A glutamate on one helix sets a negative charge beside a largely hydrophobic patch of the target, a FAS1-like dehydratase domain-containing protein from Bacillaceae. The binder is an antibody Fv. All structures and binding effects described here are computed, not measured in a laboratory.

Target: MTQLLEGRRSEVVDITVTEQMVRDYLEVIGADMEQLHIPVTMPFIFWHKLETPWLHNAGTLVHGEQAFMTHVPLSIGSTYQCHVEVKRARTKGSMQFLEHVLEVKDGDQLMCESISTIIVIGGGSK

Starting antibody: VH: EVQLVESGGGLVQPGGSLRLSCAASGFISFILLAHWVRQAPGKGLEWVASIASFLGVIYYADSVKGRFTISADTSKNTAYLQMNSLRAEDTAVYYCARLLNLYGSFYWGQGTLVTVSS VL: DIQMTQSPSSLSASVGDRVTITCRASQSISSYLAWYQQKPGKAPKLLIYSASTLQSGVPSRFSGSRSGTDFTLTISSLQPEDFATYYCQQRYKQPRTFGQGTKVEIK

Backbone model:
Amino acid sequence: MTQLLEGRRSEVVDITVTEQMVRDYLEVIGADMEQLHIPVTMPFIFWHKLETPWLHNAGTLVHGEQAFMTHVPLSIGSTYQCHVEVKRARTKGSMQFLEHVLEVKDGDQLMCESISTIIVIGGGSK
Amino acid sequence: EVQLVESGGGLVQPGGSLRLSCAASGFISFILLAHWVRQAPGKGLEWVASIASFLGVIYYADSVKGRFTISADTSKNTAYLQMNSLRAEDTAVYYCARLLNLYGSFYWGQGTLVTVSS
Amino acid sequence: DIQMTQSPSSLSASVGDRVTITCRASQSISSYLAWYQQKPGKAPKLLIYSASTLQSGVPSRFSGSRSGTDFTLTISSLQPEDFATYYCQQRYKQPRTFGQGTKVEIK
């Protein structure tokens, strides 16, 4: 199989950042709760509202590198347009290295990105 | 489908060392919040240490500070507790509680017994 | 560190009794308090988080409330499976300290 998964992307989903969502996230990551704020890591959890069907039958998944970029801070109460795309794919032996970028947008404005390398072990085809 | 397996407990002399492991199987979470909580025989729960590796923050109870080191290896989906300079009062069942995905509840292991005696 | 003081240390009750356990924080922790149940030889089980929110699968006879830094776990009608030790834990600040526990025994 010579086909790469590069360029696969989810549908765009509207995600509202609620106060409860921020509280729940801060509590589960062990942050101090004195002052609510949106951590730069929080956009990763938006993935649970996105579909990535190319991962469903892909073999064993390993979470590799993770990075975050914040261009404009998010606001509690605001709704953002979110999707995830495989920006780069490479194969080394039986492993595929898939760089997923989750983009959070307000209209045309890119607010922040969650960049996740997912390693697929043992998968051979889509 | 997710399972936590604690290991590394046992009998050790005072002043000795043990390394506890808390391994998870299943899908990997890049954010590891792990707690070690211990319970001496017939006593209550005592929080020991926490690691929020993605935030770069580590916390210890005063009773173990300087002697215990908590760490995590995300590539192995495993949290560790290195216990040095062990004392009789460290004798307890050590539980691991972990956040294995960002949307779920904590998972608890069944505990591993550490006995510190001559 | 935030100290969590439970009372009573133990109590005896009969099936059907209303049981109340209290937990006091040494400083404000907002509503970031959890209640756990532990039976002998078992890991703790989460009952209530955020002071008053029941964990999924927990019977409705369990409830939690807050007044300032005082928190209350109530069992409205004690059942045979409720004889256990109960712990509070604050989740406001690290370290997430526990209360010393309350043992509920059959009378």

Numbering runs sequentially along each chain. Antibody residues are marked heavy or light, and all others belong to the target. At the start, light Arg91 forms a salt bridge with that glutamate, Glu27, while the heavy chain covers Tyr25, Val28, Ile29, Phe44 and Ile45.

The first mutant swaps heavy Ala52 to Val and heavy Asn101 to Thr, and is predicted to be neutral. The valine, in CDR-H2, rests against Ile29, which alanine only grazed, while heavy position 101 makes no lasting contact either way. The starting antibody remains the working design.

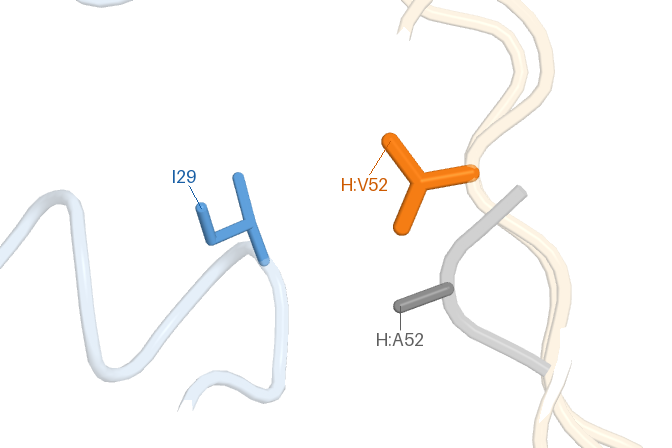
Heavy Ala52 to Val beside Ile29, with the old side chain gray, the new one orange and target residues blue. Throughout, dashed lines are the polar contacts of just the one model drawn; only those that persist from model to model count as bonds in the text.

With heavy Ile31 to Leu, heavy Phe54 to Gln and heavy Tyr103 to Phe, predicted affinity rises. Heavy position 54 trades ring packing on Thr41, Gln66 and Phe68 for a hydrogen bond to the backbone of His63, plausibly a good use of an amide beside a strand. Heavy Leu31 leaves Tyr25, and heavy Phe103 stays on Ile45 and His48 without the hydroxyl's hydrogen bond. No swap can be credited alone, and all three enter the working design.

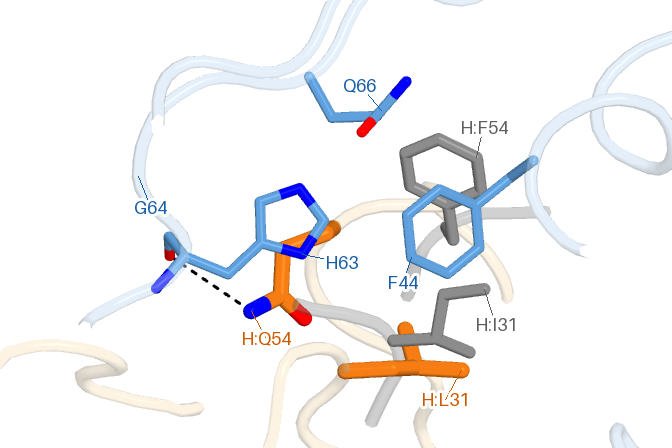
Heavy Phe54 to Gln and Ile31 to Leu near Phe44, His63 and Gln66, with the old binder laid onto the new pose.

Changing heavy Phe30 to Ala and heavy Leu102 to Pro is computed to be unfavorable. Alanine loses the ring's contacts with Phe44 and Ile118. Proline, in CDR-H3, keeps Ile45 but gives up Tyr25, Val28 and Phe44. Both probably leave hydrophobic surface uncovered, and neither is kept.

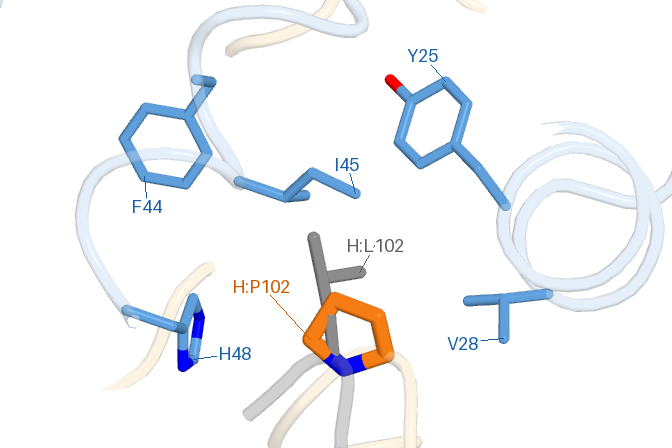
Heavy Leu102 to Pro among Tyr25, Val28, Phe44, Ile45 and His48.

Heavy Phe30 to Gln, heavy Leu55 to Ser and light Gln94 to Lys together bring a large predicted loss and are discarded. The complex cannot be modelled reliably, so only the old contacts offer clues. Both heavy residues lay against Phe44, where polar replacements are likely a poor match.

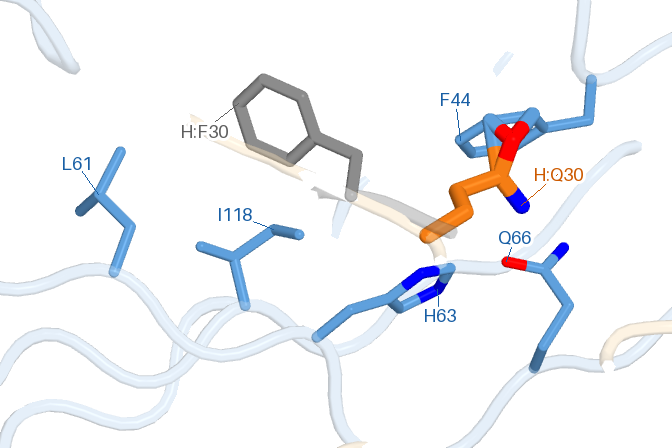
Heavy Phe30 to Gln with Phe44, Leu61, His63, Gln66 and Ile118.

When light Tyr32 goes to Ile, light Lys93 to Arg and light Arg96 to Lys, predicted affinity decreases. Isoleucine loses the tyrosine's hydrogen bond and packing with Arg23. Light Arg93 preserves a salt bridge to Glu34, but light Lys96 bonds to the backbone of Gly30 in place of Glu27. Conserving charge need not conserve contacts, and the working design stands.

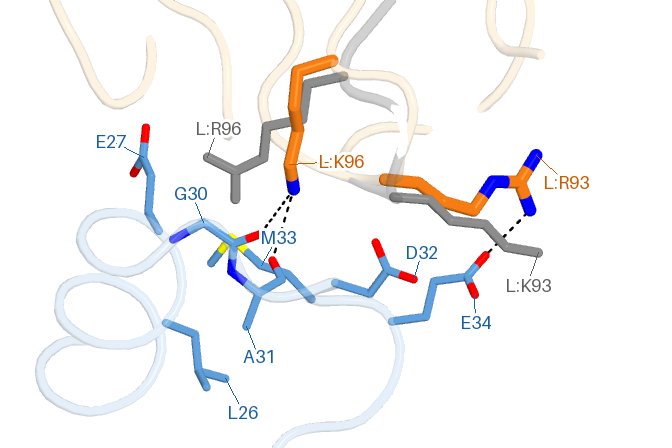
Light Arg96 to Lys and Lys93 to Arg near Glu27, Gly30, Ala31 and Glu34.

The next mutant combines heavy Leu33 to Tyr, light Tyr32 to Ser and light Tyr92 to Leu, and is predicted to be strongly deleterious. No trustworthy pose emerges. The swaps remove both tyrosines from Met33 and may crowd Val28, where heavy Leu33 sat. All are dropped.

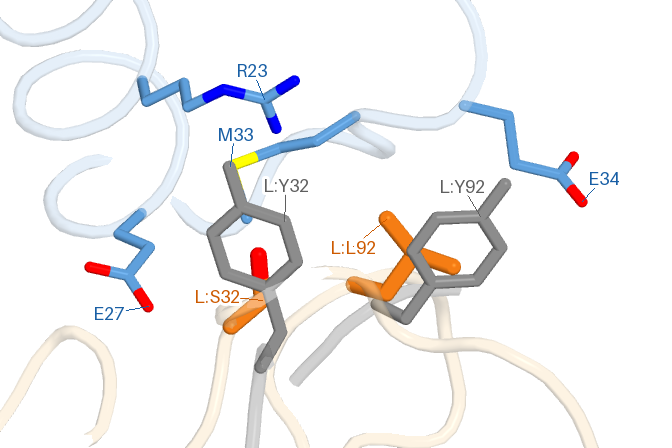
Light Tyr92 to Leu and Tyr32 to Ser with Arg23, Glu27, Met33 and Glu34.

Swapping heavy Leu31, heavy Leu33 and light Tyr92 each to Phe lowers predicted affinity. The new heavy rings add packing on Phe44, His63 and Ile29, and light Phe92 keeps the tyrosine's contacts. However, CDR-H2 loses touch with Tyr25, Ile29 and Ala31, suggesting that the added bulk displaces neighbors. The mutant is set aside.

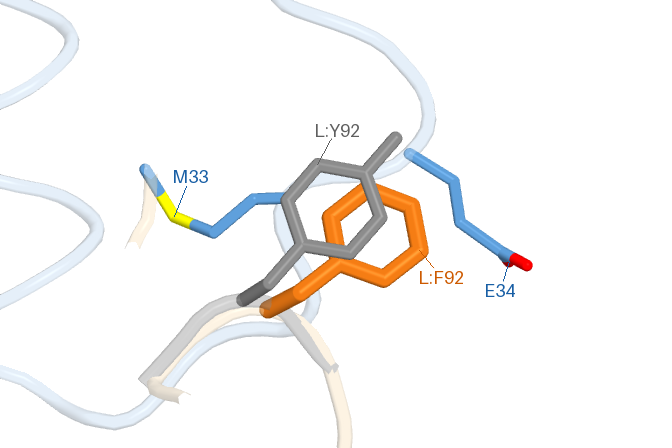
Light Tyr92 to Phe beside Met33 and Glu34.

Heavy Leu31 to Val with light Tyr32 to Leu also gives a predicted loss. Valine settles against Phe44, while leucine holds Met33 but lets go of Arg23. As with isoleucine there, the missing ring and hydroxyl may be responsible. Neither swap is adopted.

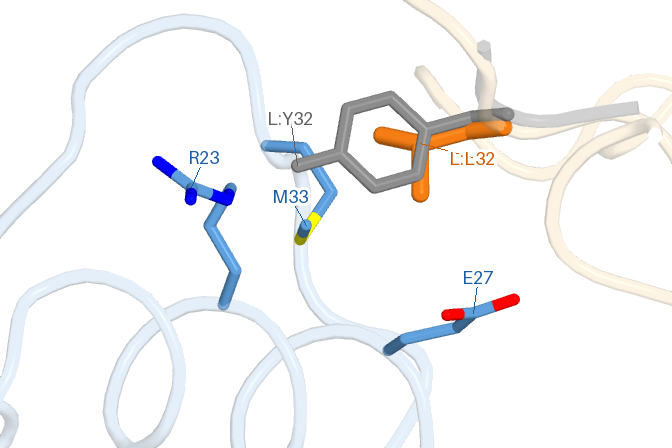
Light Tyr32 to Leu near Arg23, Glu27 and Met33.

For heavy Phe30 to Leu plus heavy Tyr59 to Arg, predicted affinity falls. Leucine retains Phe44 and a backbone hydrogen bond to His63 but does not reach Ile118. Arginine finds no stable partner where the tyrosine lay over Gly30 and Ala31. Either loss could matter, and both original rings stay.

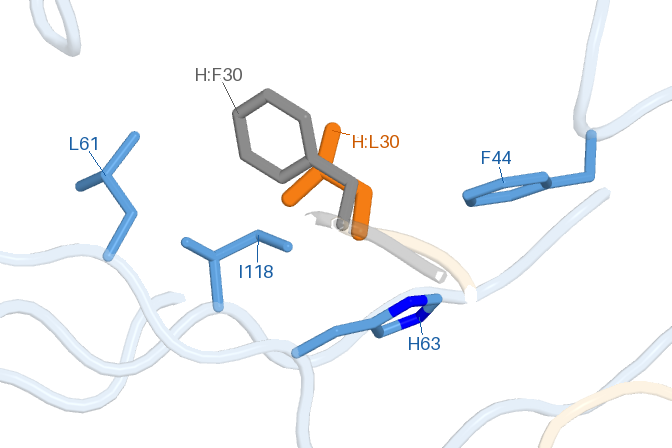
Heavy Phe30 to Leu among Phe44, Leu61, His63 and Ile118.

On its own, light Tyr92 to His is computed to be unfavorable and is not kept. Histidine makes the same contacts with Met33 and Glu34, including the bond between backbones. Nearby, light Arg96 loses its hydrogen bond to Ala31, but the contacts do not clearly explain the result.

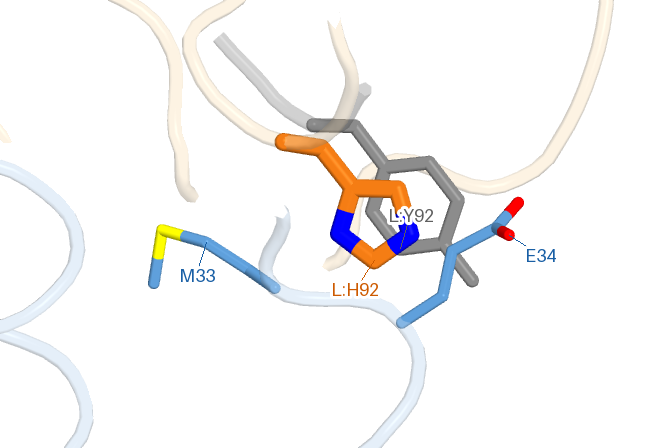
Light Tyr92 to His beside Met33 and Glu34.

Pairing light Tyr32 to Trp with light Arg91 to Tyr makes predicted affinity fall steeply, leaving no dependable pose. The arginine's salt bridge with Glu27 is necessarily gone, and tryptophan may fit poorly between Arg23 and Met33. The working design is unchanged.

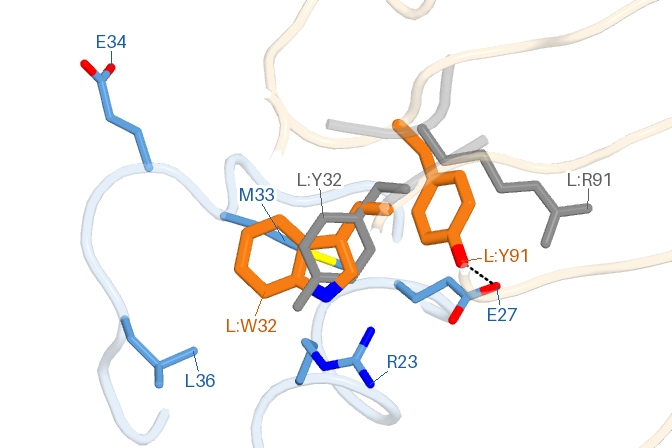
Light Tyr32 to Trp and Arg91 to Tyr around Arg23, Glu27 and Met33.

A mutant carrying heavy Phe30 to Ser, heavy Gln54 to Ser and heavy Leu102 to Trp is predicted to be deleterious. The antibody shifts, and tryptophan gains His48 while leaving Tyr25 and Val28. Heavy Ser30 bonds to the Gly64 backbone, but both serines give up their predecessors' packing, perhaps too high a price. None is retained.

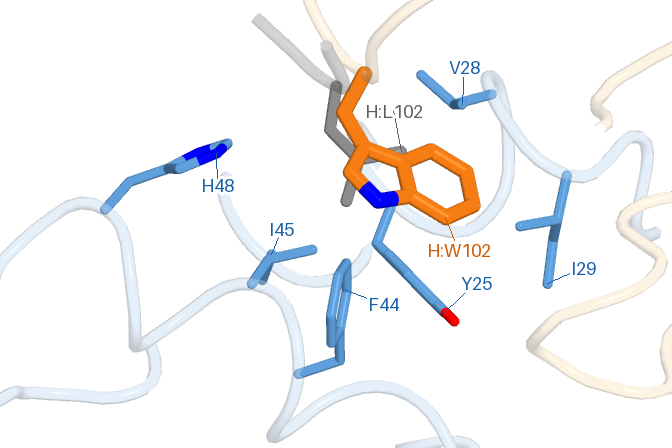
Heavy Leu102 to Trp with Tyr25, Val28, Phe44, Ile45 and His48.

Heavy Leu102 to Phe and light Gln94 to Tyr produce a large predicted gain. The pose moves here too. Phenylalanine keeps Tyr25, Val28 and Ile45, adds Asp24, and hydrogen-bonds to His48 through its backbone. Its ring may fill this space between helices without the bulk of tryptophan. Light Tyr94 leaves Asp32 to pack on Gly30 and bond to the Val28 backbone. Their shares cannot be separated, and both join the working design.

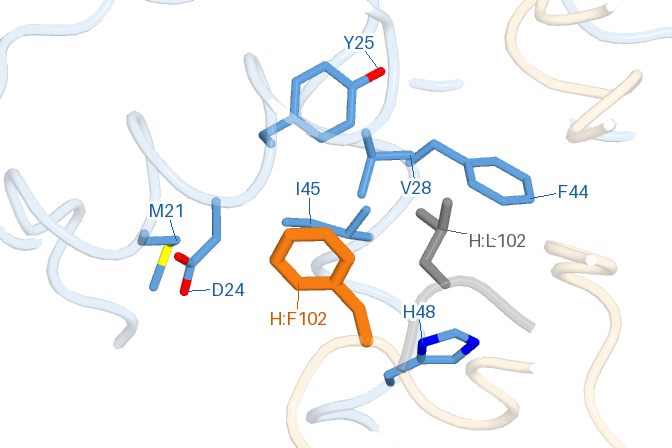
Heavy Leu102 to Phe among Asp24, Tyr25, Val28, Ile45 and His48.

With heavy Phe103 to Leu alone, predicted affinity decreases sharply. The ring nestled against Met21, Ile45, His48 and Lys49, whereas leucine holds none of them, and heavy Phe102 loses its bond to His48. Hydrophobicity apparently is not enough without a broad, flat ring, so phenylalanine stays.

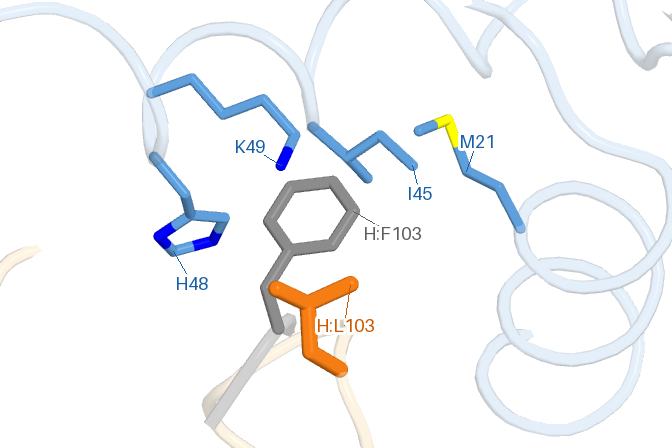
Heavy Phe103 to Leu near Met21, Ile45, His48 and Lys49.

The single swap of heavy Phe106 to Tyr is predicted to be beneficial and is carried forward. This CDR-H3 residue had no persistent contact and now only brushes Val28, so the effect is probably indirect. Elsewhere, light Ser28 gains a hydrogen bond to Glu34 as light Tyr92 loses one, and that tyrosine pairs its backbone with Asp32.

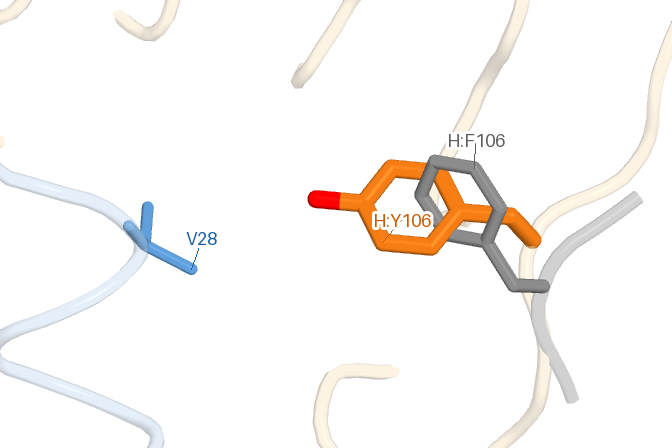
Heavy Phe106 to Tyr beside Val28.

This mutant is the best overall, with a confidently modelled interface and predicted affinity far above the start. It carries heavy Leu31, Gln54, Phe102, Phe103 and Tyr106, and light Tyr94.

Final antibody: VH: EVQLVESGGGLVQPGGSLRLSCAASGFISFLLLAHWVRQAPGKGLEWVASIASQLGVIYYADSVKGRFTISADTSKNTAYLQMNSLRAEDTAVYYCARLLNFFGSYYWGQGTLVTVSS VL: DIQMTQSPSSLSASVGDRVTITCRASQSISSYLAWYQQKPGKAPKLLIYSASTLQSGVPSRFSGSRSGTDFTLTISSLQPEDFATYYCQQRYKYPRTFGQGTKVEIK

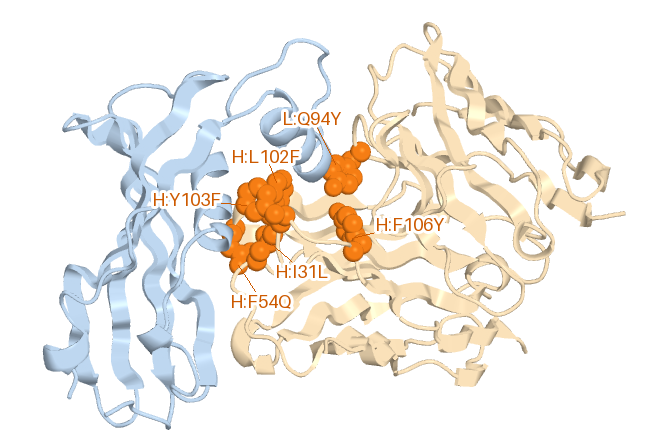
The final complex, with the target pale blue, the binder pale orange and side chains that differ from the start as orange spheres.

For this target, the predictions favor aromatic rings on the hydrophobic surface. The clearest case is heavy Phe103, against Met21, Ile45, His48 and Lys49. Supported only by combined swaps are heavy Phe102 by Tyr25 and heavy Phe30, now on Trp47, Leu55, Leu61 and Ile118. The favored design also places leucines at heavy 31, 33 and 55, a hydrogen-bonding glutamine at heavy 54 by His63, and tyrosine at heavy 106.

On the polar side, the predictions favor light Arg91 and Arg96 at Glu27, with tyrosines at light 32, 92 and 94 spanning Arg23 to Met33. They argue against leucine at heavy 103 and histidine at light 92. More tentatively, they discourage smaller or polar residues at heavy 30, proline or tryptophan at heavy 102, replacing light Tyr32, and leaving Glu27 without its charged partner.